# Mutating a minibinder against Mu-like prophage protein gp16

The target is Mu-like prophage protein gp16, from Eubacteriales.

Target sequence: MPAPAKAKATAPQLRKLFCLARELGMDHEDLRGLAYNMAGVDGLSQLTRRDAMRLIDYLVDRSRKDYRPTAASRQQIYLIEKLAAELGWNDNPRRLAGFVRRTAGVAHMRWLDAAGAYRVIEGLKKMVERRKKNPVQQPVSEV

Starting binder: DLLSPFTPQELPQLRFALRMALIDQRRFGPEAGVAFLQGQFPSISREDAERLIRRQERERAAAAQ

Predicted structure:
Amino acid sequence: MPAPAKAKATAPQLRKLFCLARELGMDHEDLRGLAYNMAGVDGLSQLTRRDAMRLIDYLVDRSRKDYRPTAASRQQIYLIEKLAAELGWNDNPRRLAGFVRRTAGVAHMRWLDAAGAYRVIEGLKKMVERRKKNPVQQPVSEV
Amino acid sequence: DLLSPFTPQELPQLRFALRMALIDQRRFGPEAGVAFLQGQFPSISREDAERLIRRQERERAAAAQ
């Protein structure tokens, strides 16, 4: 016996999705694509109430006045932290901050833009590769 | 090939990211589109992001005909 279907998105939720999408310049295909990516459904009529709420929250966040369209993503920040850990910098956070300042011109990773994050990532990758070619090294604390 | 760095599993995510990049580009300019794509795929260069976005623009323009 199949489980009962989850409650479908309400008419007010769907109206809000269309309103938010219009504010952001999204057409119907763009909104359908978002629903597919975030909820796995092939059409807005298939959204559950919970998934419609998640889509609404996503679009509200993108419509905020302080939305930074060029900000570094969570994925970029995660990769920077991973590469710094591979270099052994996780016990000296000032070393990463110094590299970020030299490479991207910002004092703190939370202010990175995507272009700056890309440059930091590429620089860290090169450092990781160099250490693999010369594995004998002593931990050095620099500020 | 511009798509060769992406696995078949990544292609649906790439298509979604390109749709959103075009939205951001229309609202905030080409830097925002590139930034969105680089944010979703951290290894993609600026140049390759720009090429992917231009390709997506041409494909959408052709489909709208």

Every structure and outcome here reflects a computed prediction, not a laboratory measurement.

## Round 1: P12T

Q: Is P12T predicted to be tolerated without loss of affinity, relative to the template (the best design so far)?

A: No, predicted affinity falls sharply. The binder's Pro12, in helix 1, has no steady target contact, and threonine only grazes the target's Tyr36. The contacts do not explain the loss. The starting design remains the template.

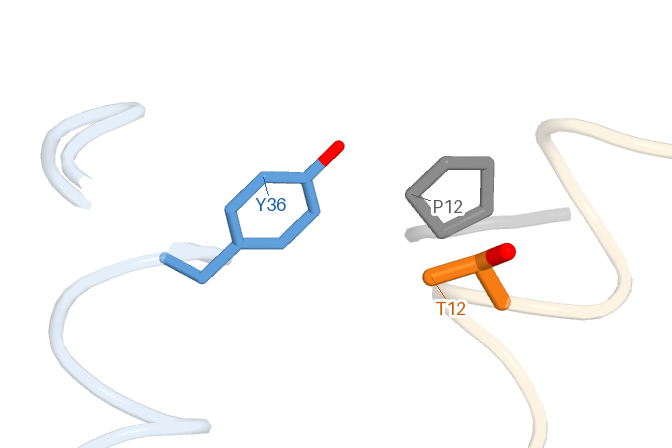
P12T beside the target's Tyr36, with the old side chain gray, the new one orange and the target's residues blue. Dashes in these pictures mark polar contacts in a single prediction; only those that persist from model to model count as bonds in the text.

## Round 2: F16L and E31S

Q: After F16L and E31S, is the binder expected to bind more or less avidly?

A: Less avidly, it seems. In helix 1, the binder's Phe16 rests against the target's Gly33, Leu34 and Asn37, whereas leucine keeps only Asn37. In helix 2, glutamate and serine at position 31 both just brush the target's Thr70. Losing the broad ring is the likelier cause, though neither mutation is isolated. Both are dropped.

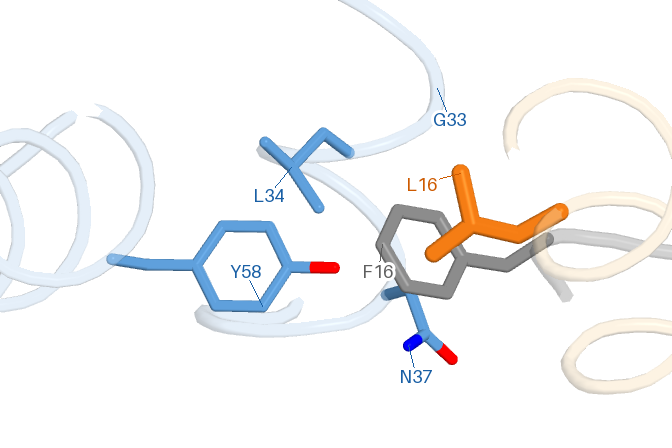
F16L with the target's Gly33, Leu34, Asn37 and Tyr58.

## Round 3: R27S and Q38F

Q: How does the R27S and Q38F variant fare against the template in the prediction?

A: It fares far worse, and cannot be placed reliably on the target. In the template, Arg27 of helix 1 leans on the target's Leu24, while Gln38 of helix 2 skims the target's Gln76, Ala114, Ala115 and Tyr118. Serine may be too short, or phenylalanine too bulky. The template stays.

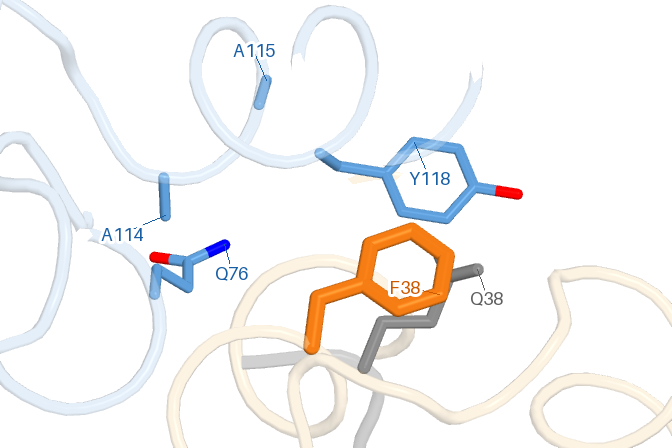
Q38F with the target's Gln76, Ala114, Ala115 and Tyr118.

## Round 4: F16Q and G39E

Q: Do F16Q and G39E push predicted affinity up or down?

A: Far down, with no dependable binding position. Glutamine replaces the ring that covers the target's Gly33, Leu34 and Asn37 with a polar group. The binder's Gly39, in helix 2, makes a backbone hydrogen bond to the target's Ser73, a close approach that glutamate could obstruct. Either might be responsible, and neither is kept.

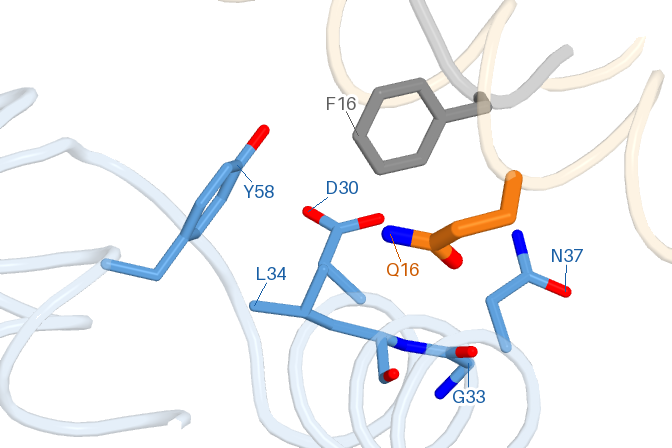
F16Q with the target's Asp30, Gly33, Leu34, Asn37 and Tyr58.

## Round 5: M20V and A35V

Q: Is predicted binding preserved, improved or reduced following M20V and A35V?

A: Greatly reduced, and the binder's placement becomes uncertain. Its Met20, in helix 1, reaches the target's Met26, Tyr58 and Arg62, while its Ala35, in helix 2, sits against the target's Thr70. Valine may lack reach at the first site or crowd the second, and it suits helices less well. Both are discarded.

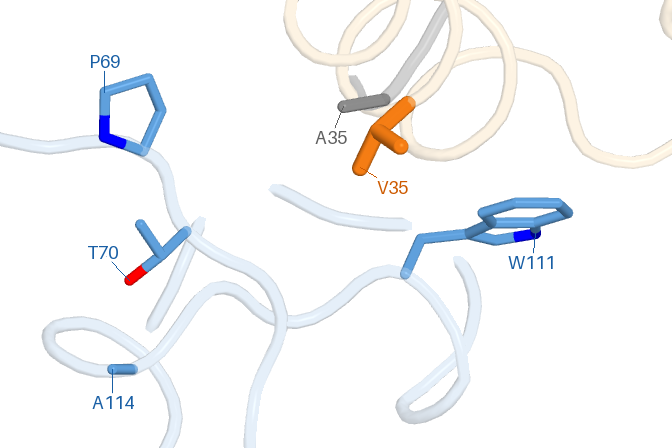
A35V with the target's Pro69, Thr70, Trp111 and Ala114.

## Round 6: R27E

Q: Is the computed effect of R27E on affinity positive, negative or null?

A: Negative. The binder's Arg27 lies against the target's Leu24, but glutamate finds no lasting partner. Arginine's long side chain probably provides a contact that the shorter, oppositely charged residue cannot. Arg27 stays.

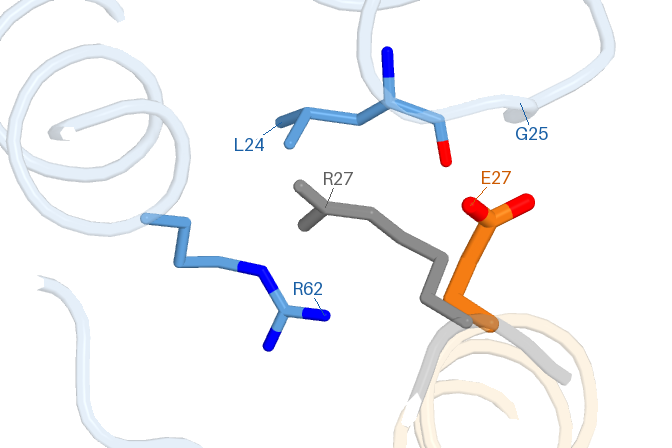
R27E with the target's Leu24, Gly25 and Arg62.

## Round 7: F28G and G39E

Q: Are F28G and G39E tolerated without loss of modelled affinity?

A: No, the modelled loss is large, and no convincing complex emerges. Glycine removes the helix 1 ring that lies on the target's Tyr67 and Pro69, and glutamate again adds bulk where the binder's backbone meets the target's Ser73. Both G39E variants fare badly, but each carries another suspect mutation. The template is unchanged.

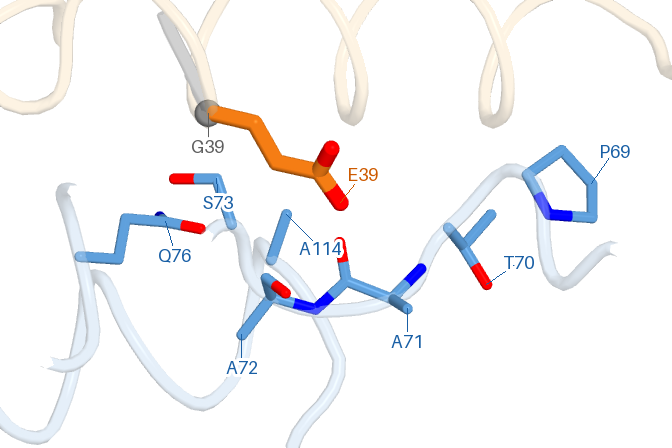
G39E, laid onto the earlier design's pose, with the target's Pro69 through Ser73, Gln76 and Ala114.

## Round 8: P12T and F36I

Q: With P12T and F36I, should we expect more or less avid binding?

A: More avid, according to the prediction. The binder's Thr12 again grazes the target's Tyr36. In helix 2, Phe36 lightly touches the target's Tyr58 and Arg62, and isoleucine brushes only Arg62. Elsewhere, the binder's Arg19 gains contact with the target's Asp30, and its Gln38 with the target's Tyr118.

Since P12T alone does badly, F36I appears to make the difference, perhaps by letting the helices settle differently. Both mutations enter the template.

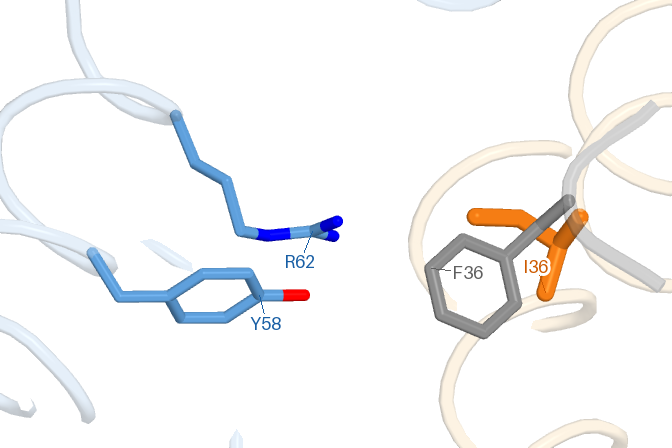
F36I with the target's Tyr58 and Arg62.

## Round 9: A35S and I36Y

Q: How is the A35S and I36Y variant predicted to fare?

A: Far worse, with no trustworthy placement. Serine adds a hydroxyl where the binder's Ala35 meets the target's Thr70. Tyrosine restores a large ring where the binder's Ile36 skims the target's Arg62. A preference for a smaller residue at 36 would fit round 8, but serine could also be to blame. Neither is retained.

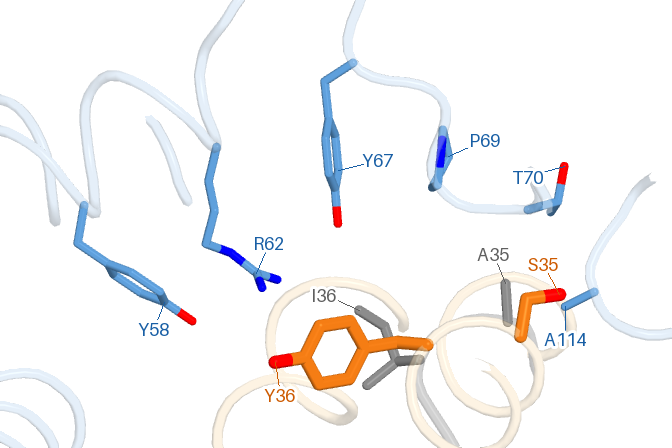
A35S and I36Y with the target's Tyr58, Arg62, Tyr67, Pro69, Thr70 and Ala114.

## Round 10: A35P

Q: Which way does A35P move the binder's computed affinity?

A: Steeply down. Alanine rests on the target's Thr70, and proline also reaches the target's Pro69 and Ala114, yet the wider contact does not help. Proline lacks a backbone amide hydrogen and may distort helix 2. Together with the valine and serine variants, this suggests that the site needs a small, helix-friendly residue. Ala35 stays.

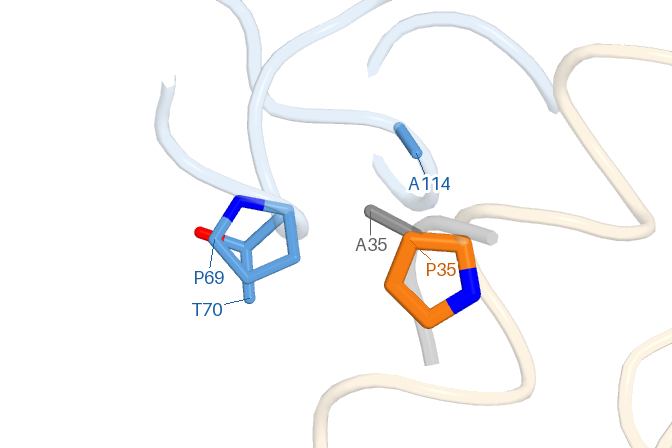
A35P with the target's Pro69, Thr70 and Ala114.

## Round 11: E31Q and I44L

Q: Do E31Q and I44L preserve, improve or reduce predicted binding?

A: They improve it. Binder position 31 loses its negative charge but still only brushes the target's Thr70. Position 44, in the loop after helix 2, just touches the target's Tyr118 as either isoleucine or leucine. These contacts do not account for the gain. Both mutations join the template.

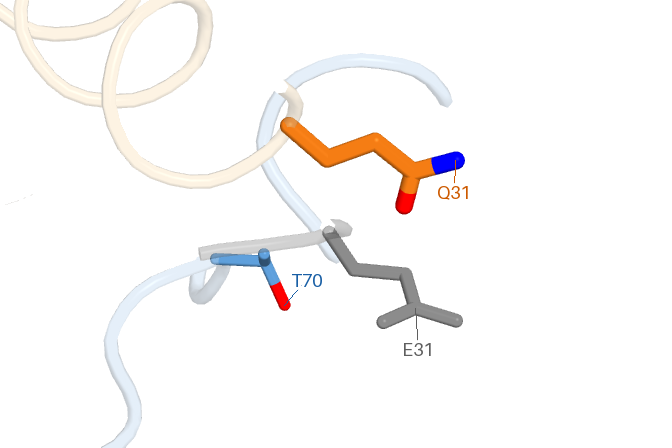
E31Q beside the target's Thr70.

## Round 12: R19Q and R60F

Q: Is the predicted effect of R19Q and R60F on affinity positive, negative or null?

A: Roughly null. In helix 1, Arg19 lies along the target's Asp30, Gly33 and Leu34. Glutamine still touches Gly33 and Leu34, and hydrogen-bonds to Asn37 and the backbone of Asp30 and Leu34. In helix 3, phenylalanine gives up Arg60's salt bridge with the target's Asp30, leaving only a faint contact.

The binder's Gln38 also gains a backbone hydrogen bond to the target's Gln76, and its Pro42 meets the target's Gln75, while its Ala32 leaves the target's Pro69. Gains and losses may cancel. The template stays.

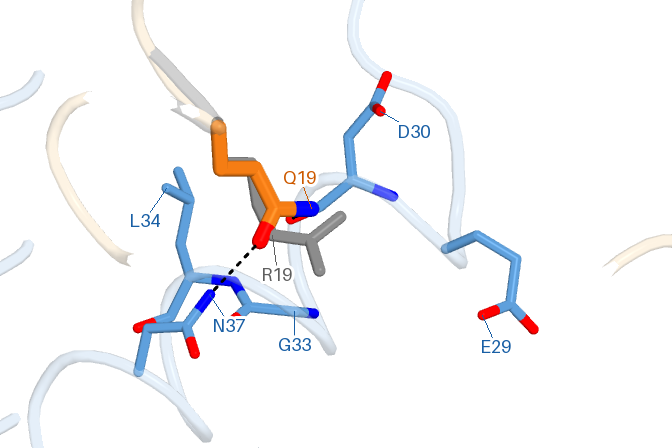
R19Q with the target's Glu29, Asp30, Gly33, Leu34 and Asn37.

## Round 13: L44I

Q: Is L44I expected to be tolerated without loss of affinity?

A: No, predicted affinity is lost. Both residues make only glancing contact with the target's Tyr118, so leucine's advantage may lie in how it fits the binder's own fold. This reversal isolates position 44 and suggests that I44L contributes to the gain in round 11. Leu44 stays.

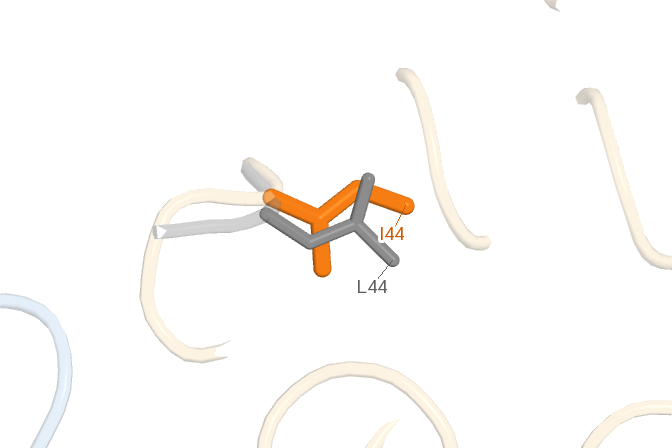
L44I, with no target residue close enough to be drawn.

## Round 14: Q31H and P42N

Q: After Q31H and P42N, is modelled binding more or less avid?

A: Much less avid, it seems, and the binder has no reliable position. Histidine puts a ring where the binder's Gln31 grazes the target's Thr70. Asparagine replaces Pro42, a loop residue nestled against the target's Gln76 and Leu79. Losing proline's rigid, nonpolar ring is a plausible cause, but is not tested alone. Both are dropped.

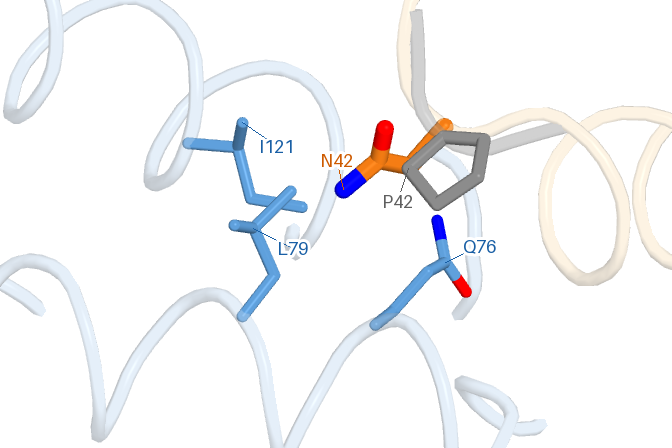
P42N, laid onto the earlier design's pose, with the target's Gln76, Leu79 and Ile121.

## Round 15: R19Y

Q: How does the R19Y variant compare with the template in predicted binding?

A: It fares better. Tyrosine keeps arginine's contacts with the target's Asp30, Gly33 and Leu34, and also lies against Glu29 and hydrogen-bonds to it. A flat ring probably suits the helix surface exposed at Gly33, with the hydroxyl serving the acidic edge.

The binder's Arg27 gains a hydrogen bond to the backbone of the target's Arg62, and its Arg60 meets the target's Glu29, although its Ala32 loses the target's Pro69. Tyr19 enters the template.

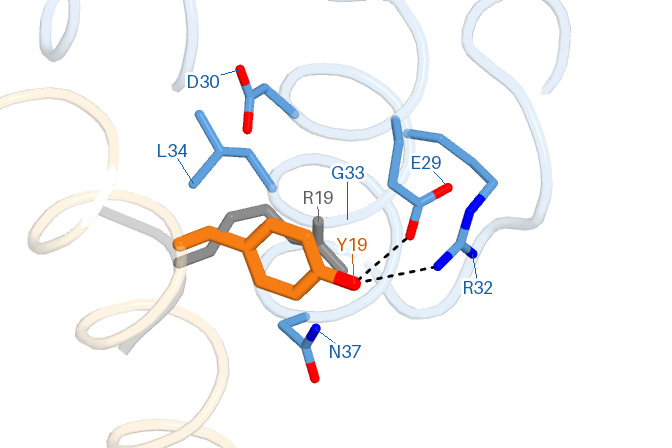
R19Y with the target's Glu29, Asp30, Arg32, Gly33, Leu34 and Asn37.

## Round 16: D24T and A35T

Q: Would you expect D24T and A35T to push affinity up or down?

A: The prediction is far down, with no credible placement. The binder's Asp24, in helix 1, touches and hydrogen-bonds to the target's Tyr67, which threonine may not reproduce. At 35, threonine adds a branched side chain next to the target's Thr70. The result fits a preference for alanine there, though the mutations cannot be separated. Neither is kept.

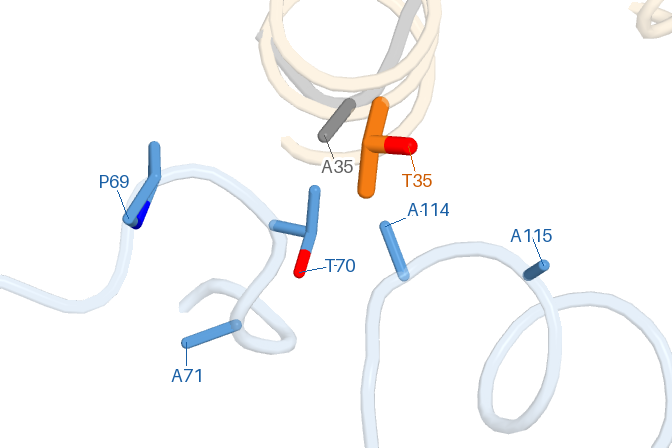
A35T, laid onto the earlier design's pose, with the target's Pro69, Thr70, Ala71, Ala114 and Ala115.

## Round 17: R27Y

Q: Following R27Y, is computed binding preserved, improved or reduced?

A: Strongly reduced. Arginine touches the target's Leu24 and hydrogen-bonds to the backbone of its Arg62. Tyrosine instead lies on the target's Gly25 and Met26, hydrogen-bonding to Asp30 and the backbone of Gly25 and Asp27.

Helix 1 appears to shift. The binder's Tyr19, Ile23 and Asp24 gain the target's Asn37, Leu34 and Tyr58, respectively. However, its Phe16 loses the target's Leu34 and Tyr58, and its Tyr19 loses the hydrogen bond to Glu29. The new contacts apparently cannot compensate, and Arg27 stays.

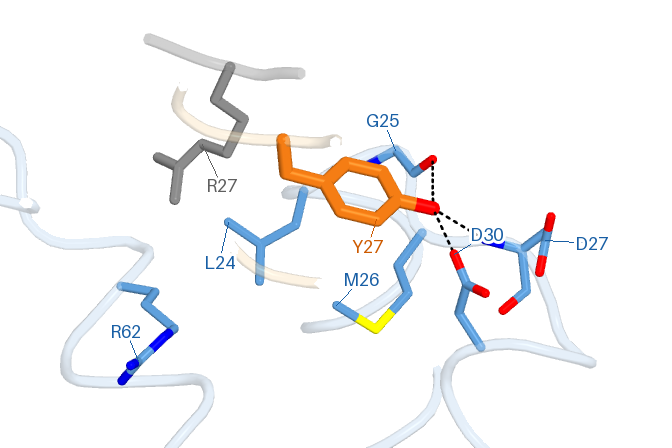
R27Y with the target's Leu24, Gly25, Met26, Asp27, Asp30 and Arg62.

## The final design

The best design is the round 15 template, carrying P12T, R19Y, E31Q, F36I and I44L. It is predicted to bind far better than the start, with a confidently modelled interface.

Final binder: DLLSPFTPQELTQLRFALYMALIDQRRFGPQAGVAILQGQFPSLSREDAERLIRRQERERAAAAQ

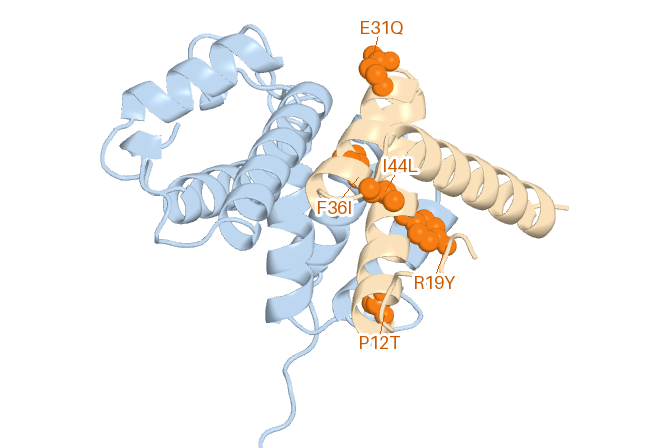
The whole final complex, with the target pale blue, the binder pale orange and the side chains that differ from the start as orange spheres.

## What this target wants from a binder

The predictions favor large side chains on helix 1. The binder's Phe16 and Met20 cover the target's Leu34 and Tyr58, its Tyr19 spans Glu29 to Leu34, and its Phe28 lies on Tyr67 and Pro69. Polar links accompany them: the binder's Asp24 bonds to the target's Tyr67, its Arg27 to the Arg62 backbone, and its Arg26 and Arg60 to Asp30. Of these residues, only Tyr19 and Arg27 are supported by single mutations, and Arg60 can be replaced alongside R19Q at little predicted cost.

Along helix 2 and the following loop, the predictions favor keeping the binder's Ala35 and Gly39 small against the target's Thr70 and Ser73, with its Pro42 beside the target's Leu79. Ile36 and Leu44 are preferred despite minimal target contact.

The clearest things to avoid are proline at binder position 35, glutamate or tyrosine at 27, isoleucine at 44, and Thr12 while Phe36 remains. Paired mutations also caution against shrinking the rings at 16 and 28 or enlarging 35 and 39. Extra contacts alone do not guarantee better predicted binding.